The target is an SRPBCC family protein from Chitinophaga: MKTESLIKPEPLIVERTYPATPQKVWDAITDPDKMRVWYFDTKGFKVEKGTEFSFDCFCDETLFRHLCVVTEVVPQRKIAYTWRYEGFPGNSEVTWELFPENGGTRLKLTHTGLESFPQDHPSFVRSSFMGGWGDFLDRALPEFLQQAA

The starting design is a 70-residue minibinder: VKYEYSFKFVDEDGNVTTKTEDELPEELRELLLYGYYPFYFSENGYRSIGELIKDGKTYTVFLKRRRIPQ

Predicted complex (target, then binder):
């Protein structure tokens, strides 16, 4: 007895603390020149509500063009943007939140709406998103922050 | 430990060409790996590393690194 519809829409949350100031972490996630080093090479990104931006990557032979619109900005503390794929149904939202803490910054990444993507496509399953965010937040970002001035 | 680097070149019309580092002239290989902004290597997918302009055409260049088992 199985039901193909098994999964319920739970947000994907990744939360990490970095020994870097909130300003350094904010710059890392909002400055396109820094973002291209550890995150994505964005086109058109600006820290301004309503900004449309995009970025591309390949998974195997498939080019995934991400189409995003900035939905919320609270300087130094929060930025959110929609996240969908050109040529695929579905839309989602990614929210970055920073919390100053003694000795560093706690960063919370929330990705909602993943269930709206084609669930029979291996690139859009929850574990694929969790793996990608994990690599960014457990390896790429901390390595970037450690070497950034 | 050795790594293999693979590149995808996407022209303005969306045509994709894929090359491993051994398929590139040494100068281009050095330019693409070390002449652009610092970037993080990816072993799970291709990440953009910038644009290449050649013969008046612009290519978006993507890089992937794969560890070669021994």
């Amino acid at each position: 007895m199985k039901t193909e519809s098994l999964i319920k829409p739970e947000p994907l949350i990744v939360e990490r603390t970095y020994p870097a100031t909130p300003q350094k972490v904010w710059d890392a996630i909002t400055d396109p020149d820094k973002m291209r080093v550890w995150y994505f090479d964005t086109k058109g990104f600006k820290v301004e509500k309503g900004t449309e931006f995009s970025f591309d990557c390949f998974c195997d032979e498939t080019l995934f063009r991400h189409l995003c619109v900035v939905t919320e900005v609270v300087p130094q503390r929060k930025i959110a943007y929609t996240w969908r794929y050109e040529g695929f149904p579905g839309n989602s939202e990614v929210t970055w939140e920073l919390f100053p803490e003694n000795g560093g910054t706690r960063l919370k990444l929330t990705h909602t709406g993943l269930e709206s993507f084609p669930q029979d496509h291996p690139s859009f399953v929850r574990s694929s998103f969790m793996g990608g965010w994990g690599d960014f937040l457990d390896r790429a970002l901390p390595e970037f922050l450690q070497q950034a001035a | 430990v050795k790594y293999e680097y693979s590149f995808k070149f996407v022209d303005e019309d969306g045509n994709v060409t894929t090359k491993t580092e051994d398929e590139l002239p040494e100068e281009l290989r050095e330019l693409l790996l070390y002449g652009y902004y610092p970037f993080y290597f990816s072993e799970n997918g291709y990440r953009s590393i910038g644009e290449l302009i050649k013969d008046g055409k612009t290519y978006t260049v993507f890089l992937k690194r794969r560890r070669i088992p021994q």

The site spans a target strand (D56 to C59), nearby loops, and helices bearing V37, A140 and E143. Binder Y46 pairs backbone to backbone with target F58, which also contacts binder K8, V10, V16 and F62. Binder R47 and S48 meet the target's Y39 to D41 loop, while binder Y40 rests against target A140 and E143. All structures and binding changes here are computed, not measured.

## Round 1: V16L/F62L

V16L/F62L is predicted to bind worse than the start. Binder V16 in strand 2 and F62 in strand 4 originally both touch target F58. Leucines keep these positions hydrophobic but reshape them, perhaps spoiling the fit. The variant has no reliable pose and is dropped.

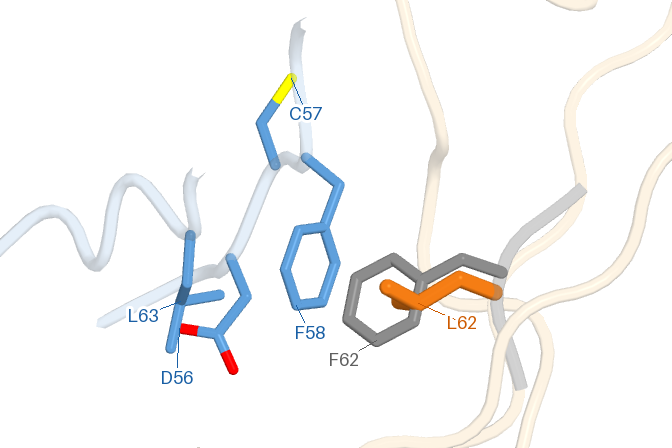
F62L, with the old side chain gray, the new one orange, and target D56, C57, F58 and L63 blue. These views use one predicted model apiece and draw its polar contacts as dashes; only those that persist from model to model count as bonds in the text.

## Round 2: P38W/R47Y

Computed binding goes down with P38W/R47Y. Binder loop residue P38 only grazes target V37, but R47 in strand 3 hydrogen-bonds to the backbone of target Y39 and lies against F40. Tyrosine may be a poor replacement for that flexible donor, though the variant's placement is too uncertain to tell.

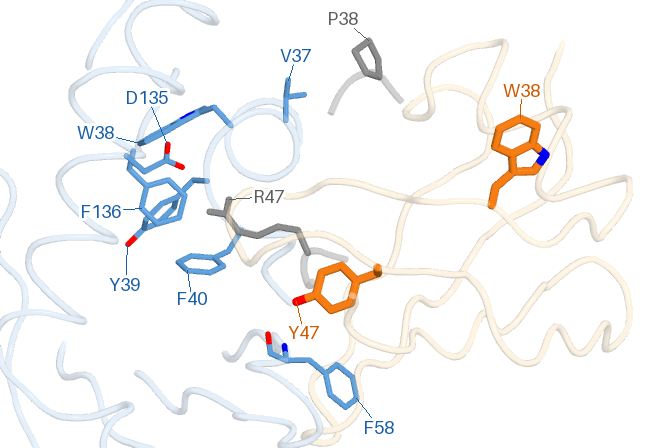
P38W/R47Y laid onto the earlier pose, near target V37, W38, Y39 and F40.

## Round 3: Y37L/F62L

Y37L/F62L weakens the modelled interaction. Binder loop residue Y37 has no steady partner, whereas F62 covers target D56, C57 and F58. Suspicion falls on losing the F62 ring, but neither substitution is tested alone and the new contacts are unresolved.

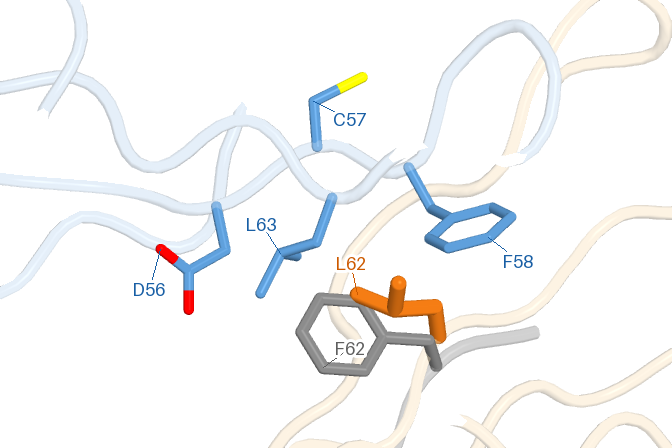
F62L beside target D56, C57 and F58.

## Round 4: P38F/S48H

The predicted effect of P38F/S48H is negative. Binder S48, in strand 3, hydrogen-bonds to target D41, and histidine may be too bulky for that role. With no dependable pose, the added loop phenylalanine could equally be responsible. The start remains the best design so far.

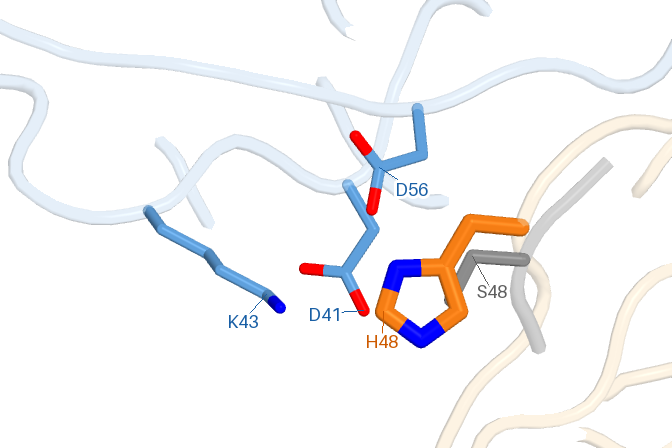
S48H beside target D41, K43 and D56.

## Round 5: F39R/Y40I

With F39R/Y40I, computed binding goes up sharply. Binder position 39 stays peripheral. I40, however, keeps tyrosine's contacts with target A140 and E143, adds V37, W38 and F144, and forms a backbone hydrogen bond with V37. Binder F41 and E43 also engage target R139. The compact, branched isoleucine plausibly lets the loop settle between the helices, although its effect is not isolated. Both substitutions are kept.

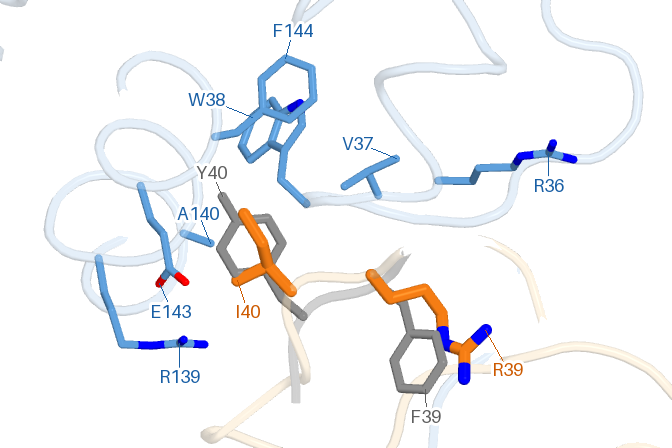
F39R/Y40I among target V37, W38, A140, E143 and F144.

## Round 6: G45F/S48E

G45F/S48E is predicted to bind much worse than the best design so far. Beforehand, binder loop residue G45 brushes target F58, and S48 lightly touches target D41 and D56. Glutamate could be repelled by those aspartates, but no trustworthy pose is available to separate the two changes. The pair is discarded.

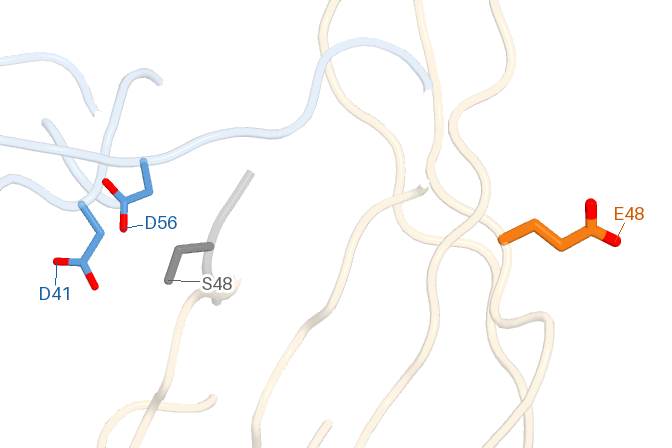
S48E laid onto the earlier pose, near target D41 and D56.

## Round 7: G45V/R47D

The modelled interaction gets weaker with G45V/R47D. Binder V45 gains contact with target C57, but D47 gives up arginine's hydrogen bonds to the target backbone at W38 and Y39, and its packing against Y39, F40 and F136. Aspartate is short and cannot donate to backbone carbonyls, a likely cause. The salt bridge from binder E43 to target R139 also disappears.

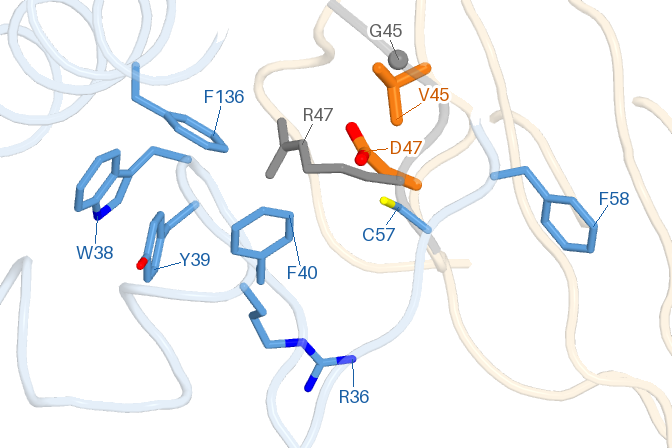
G45V/R47D near target W38, Y39, F40, C57 and F136.

## Round 8: P38G/G45F

P38G/G45F has a positive predicted effect and is carried forward. The backbone of binder G38 hydrogen-bonds to target Q147, while F45 nestles against target F40, C57 and F136. Added flexibility and hydrophobic burial may both help, outweighing some lost packing by binder I40 and R47. Since F45 is tolerated here, round 6 probably reflects S48E or the retained proline.

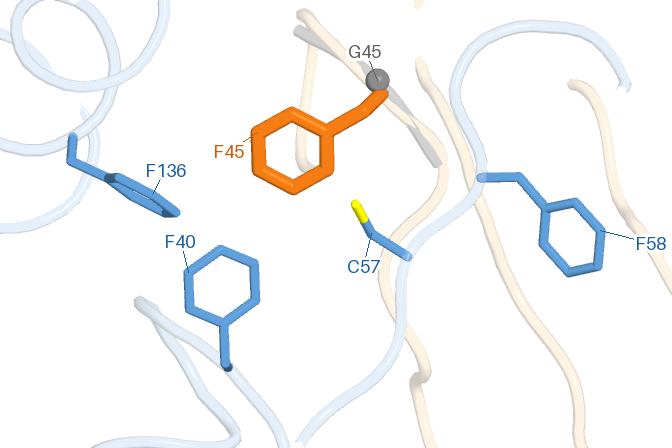
G45F beside target F40, C57, F58 and F136.

## Round 9: N44G/L63A

Computed binding goes up with N44G/L63A, and both are retained. The binder loop loses N44's hydrogen bond to target G131 and its contact with D135, while binder R47 gains packing against target W38. Binder position 63, in strand 4, has no steady contact before or after. Glycine may relax the loop, but the contacts do not clearly explain the gain.

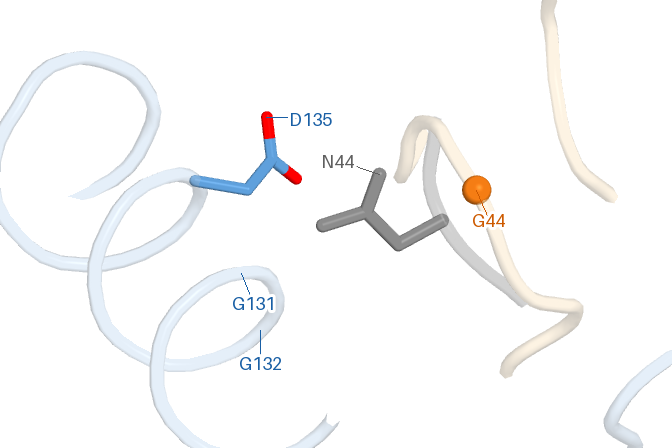
N44G near target G131, G132 and D135.

## Round 10: E43Y/F45M

E43Y/F45M is predicted to bind worse. Binder Y43 still touches target R139 but lacks glutamate's salt bridge to it and the backbone hydrogen bond to target D135. Binder M45 reaches the same residues as F45, so the lost polar contacts are the more evident explanation.

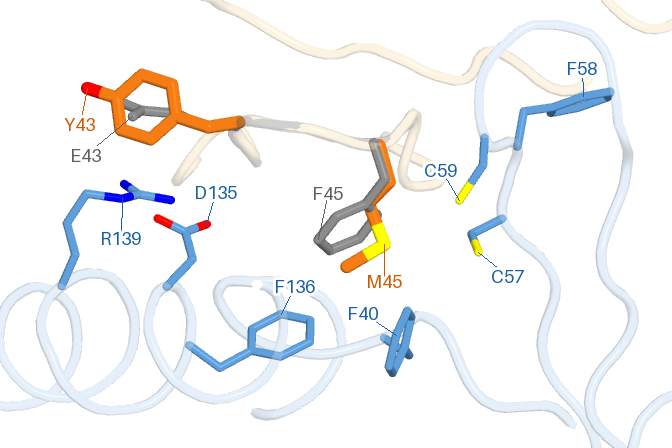
E43Y/F45M near target F40, C57, D135, F136 and R139.

## Round 11: I40Y/E43P

I40Y/E43P lowers computed binding. Of isoleucine's partners, the restored binder tyrosine keeps only target V37, suggesting that it fits poorly between the helices. Binder P43, lacking both a charge and a backbone NH, loses the salt bridge to target R139 and the hydrogen bond to D135. Either change could be costly.

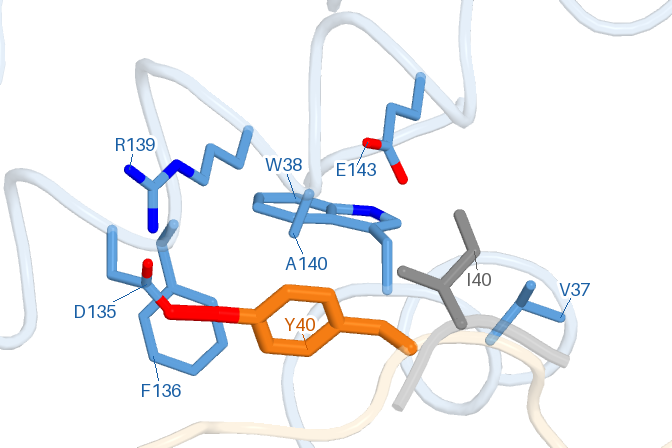
I40Y among target V37, W38, A140 and E143.

## Round 12: Y37K

Y37K strengthens the modelled interaction and joins the best design so far. Neither residue makes steady contact from this binder loop position, so direct contacts do not explain the result. Longer-range attraction between lysine and the site's acidic residues is one possibility.

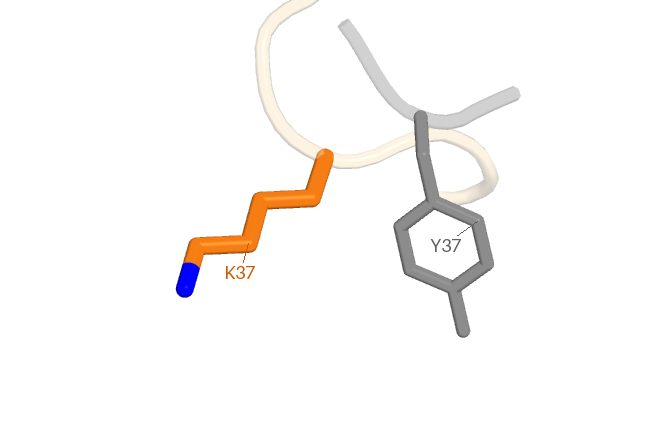
Y37K, with no target residue close enough to be drawn.

## Round 13: Y46G/F62L

The predicted effect of Y46G/F62L is strongly negative. Binder G46 preserves the backbone pairing with target F58 but has no side chain to lay against it, while L62 still contacts the target strand. Backbone pairing alone appears insufficient, and glycine may also loosen binder strand 3. F62L may contribute, as every variant carrying it has fared worse.

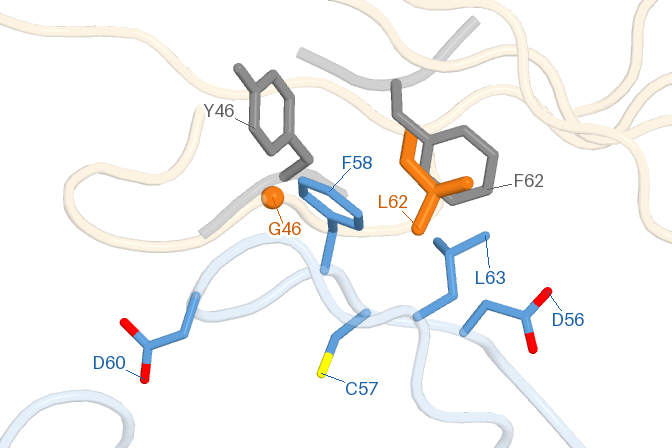
Y46G/F62L beside target D56, C57, F58 and D60.

## Round 14: I40S/S48D

Computed binding drops steeply with I40S/S48D. Binder S40 hydrogen-bonds to target V37 and R139 but surrenders isoleucine's packing. Binder D48 bonds to the backbone of target D41 while bringing two negative charges together. The new hydrogen bonds apparently cannot offset the lost burial, the repulsion, or both.

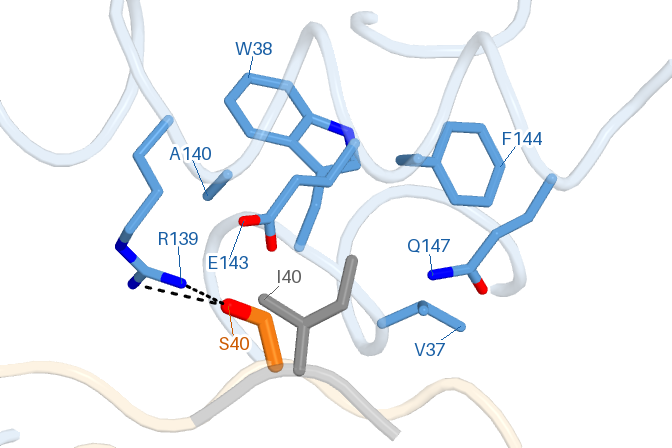
I40S among target V37, R139, A140, E143 and F144.

## Round 15: F41M

F41M is predicted to bind far worse. Binder F41 contributes only a backbone hydrogen bond to target R139. Methionine keeps it and adds packing against target V37, W38, A140, E143 and F144. However, binder I40 loses target V37 and A140, and binder G38 loses target Q147. Methionine seems to compete for its neighbour's pocket, shifting the loop.

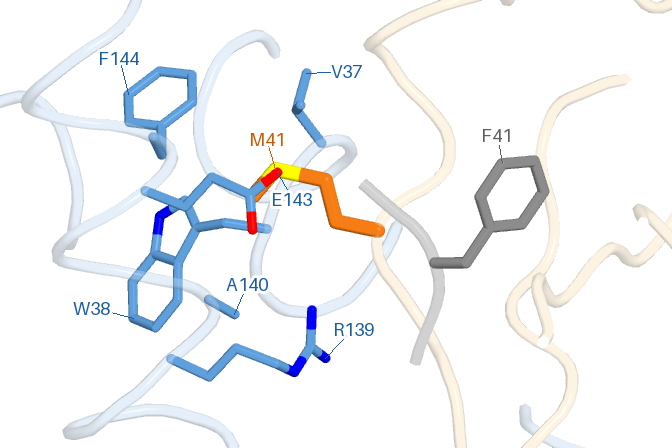
F41M among target V37, W38, R139, A140 and F144.

## Round 16: E43T/Y46F

With E43T/Y46F, the modelled interaction gets much weaker. Binder F46 retains tyrosine's contacts with target F58, whereas T43 merely touches target D135 and forfeits the R139 salt bridge. Binder I40 again slips from target V37 and A140. This suggests that E43 helps position the loop, though a role for the Y46 hydroxyl cannot be excluded.

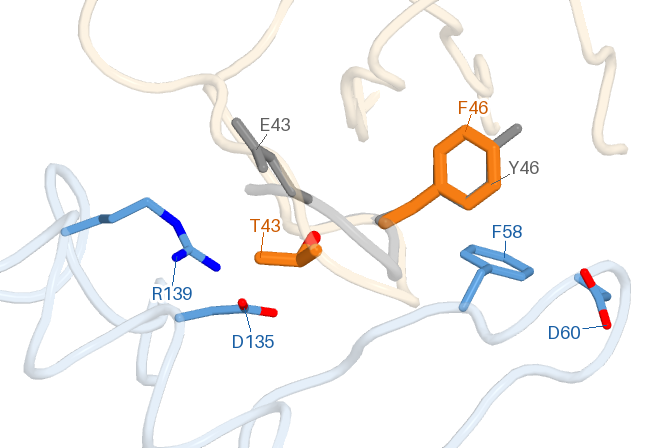
E43T/Y46F near target F58, D60, D135 and R139.

## What the predictions favor

The best design overall comes from round 12, carries Y37K/P38G/F39R/Y40I/N44G/G45F/L63A, and is predicted to bind far better than the start: VKYEYSFKFVDEDGNVTTKTEDELPEELRELLLYGYKGRIFSEGFYRSIGELIKDGKTYTVFAKRRRIPQ

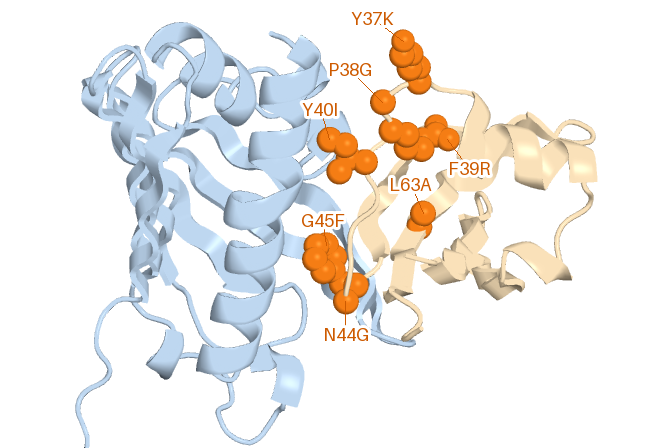
The final complex, with the target pale blue, the binder pale orange, and the substituted side chains as orange spheres.

Along the target strand, the predictions favor backbone pairing with F58, supported by the binder's aromatic Y46 and F62 and by K8, V10 and V16. Nearby, they favor a long donor, arginine, at binder position 47 to reach the target backbone, and a small neutral serine at 48 facing target D41.

In the binder loop, they favor a compact hydrophobic I40 between target V37, A140 and F144, an acidic E43 opposite target R139, and an aromatic F45 against target F40 and F136. Binder glycines at 38 and 44 accompany predicted gains, and lysine at 37 helps without a steady contact.

The predictions argue against acids at binder positions 47 and 48, removing the rings at 46 and 62, tyrosine or serine at 40, and a side chain at 41 that competes with I40. Only the last warning rests on a single substitution; the others are inferred from pairs.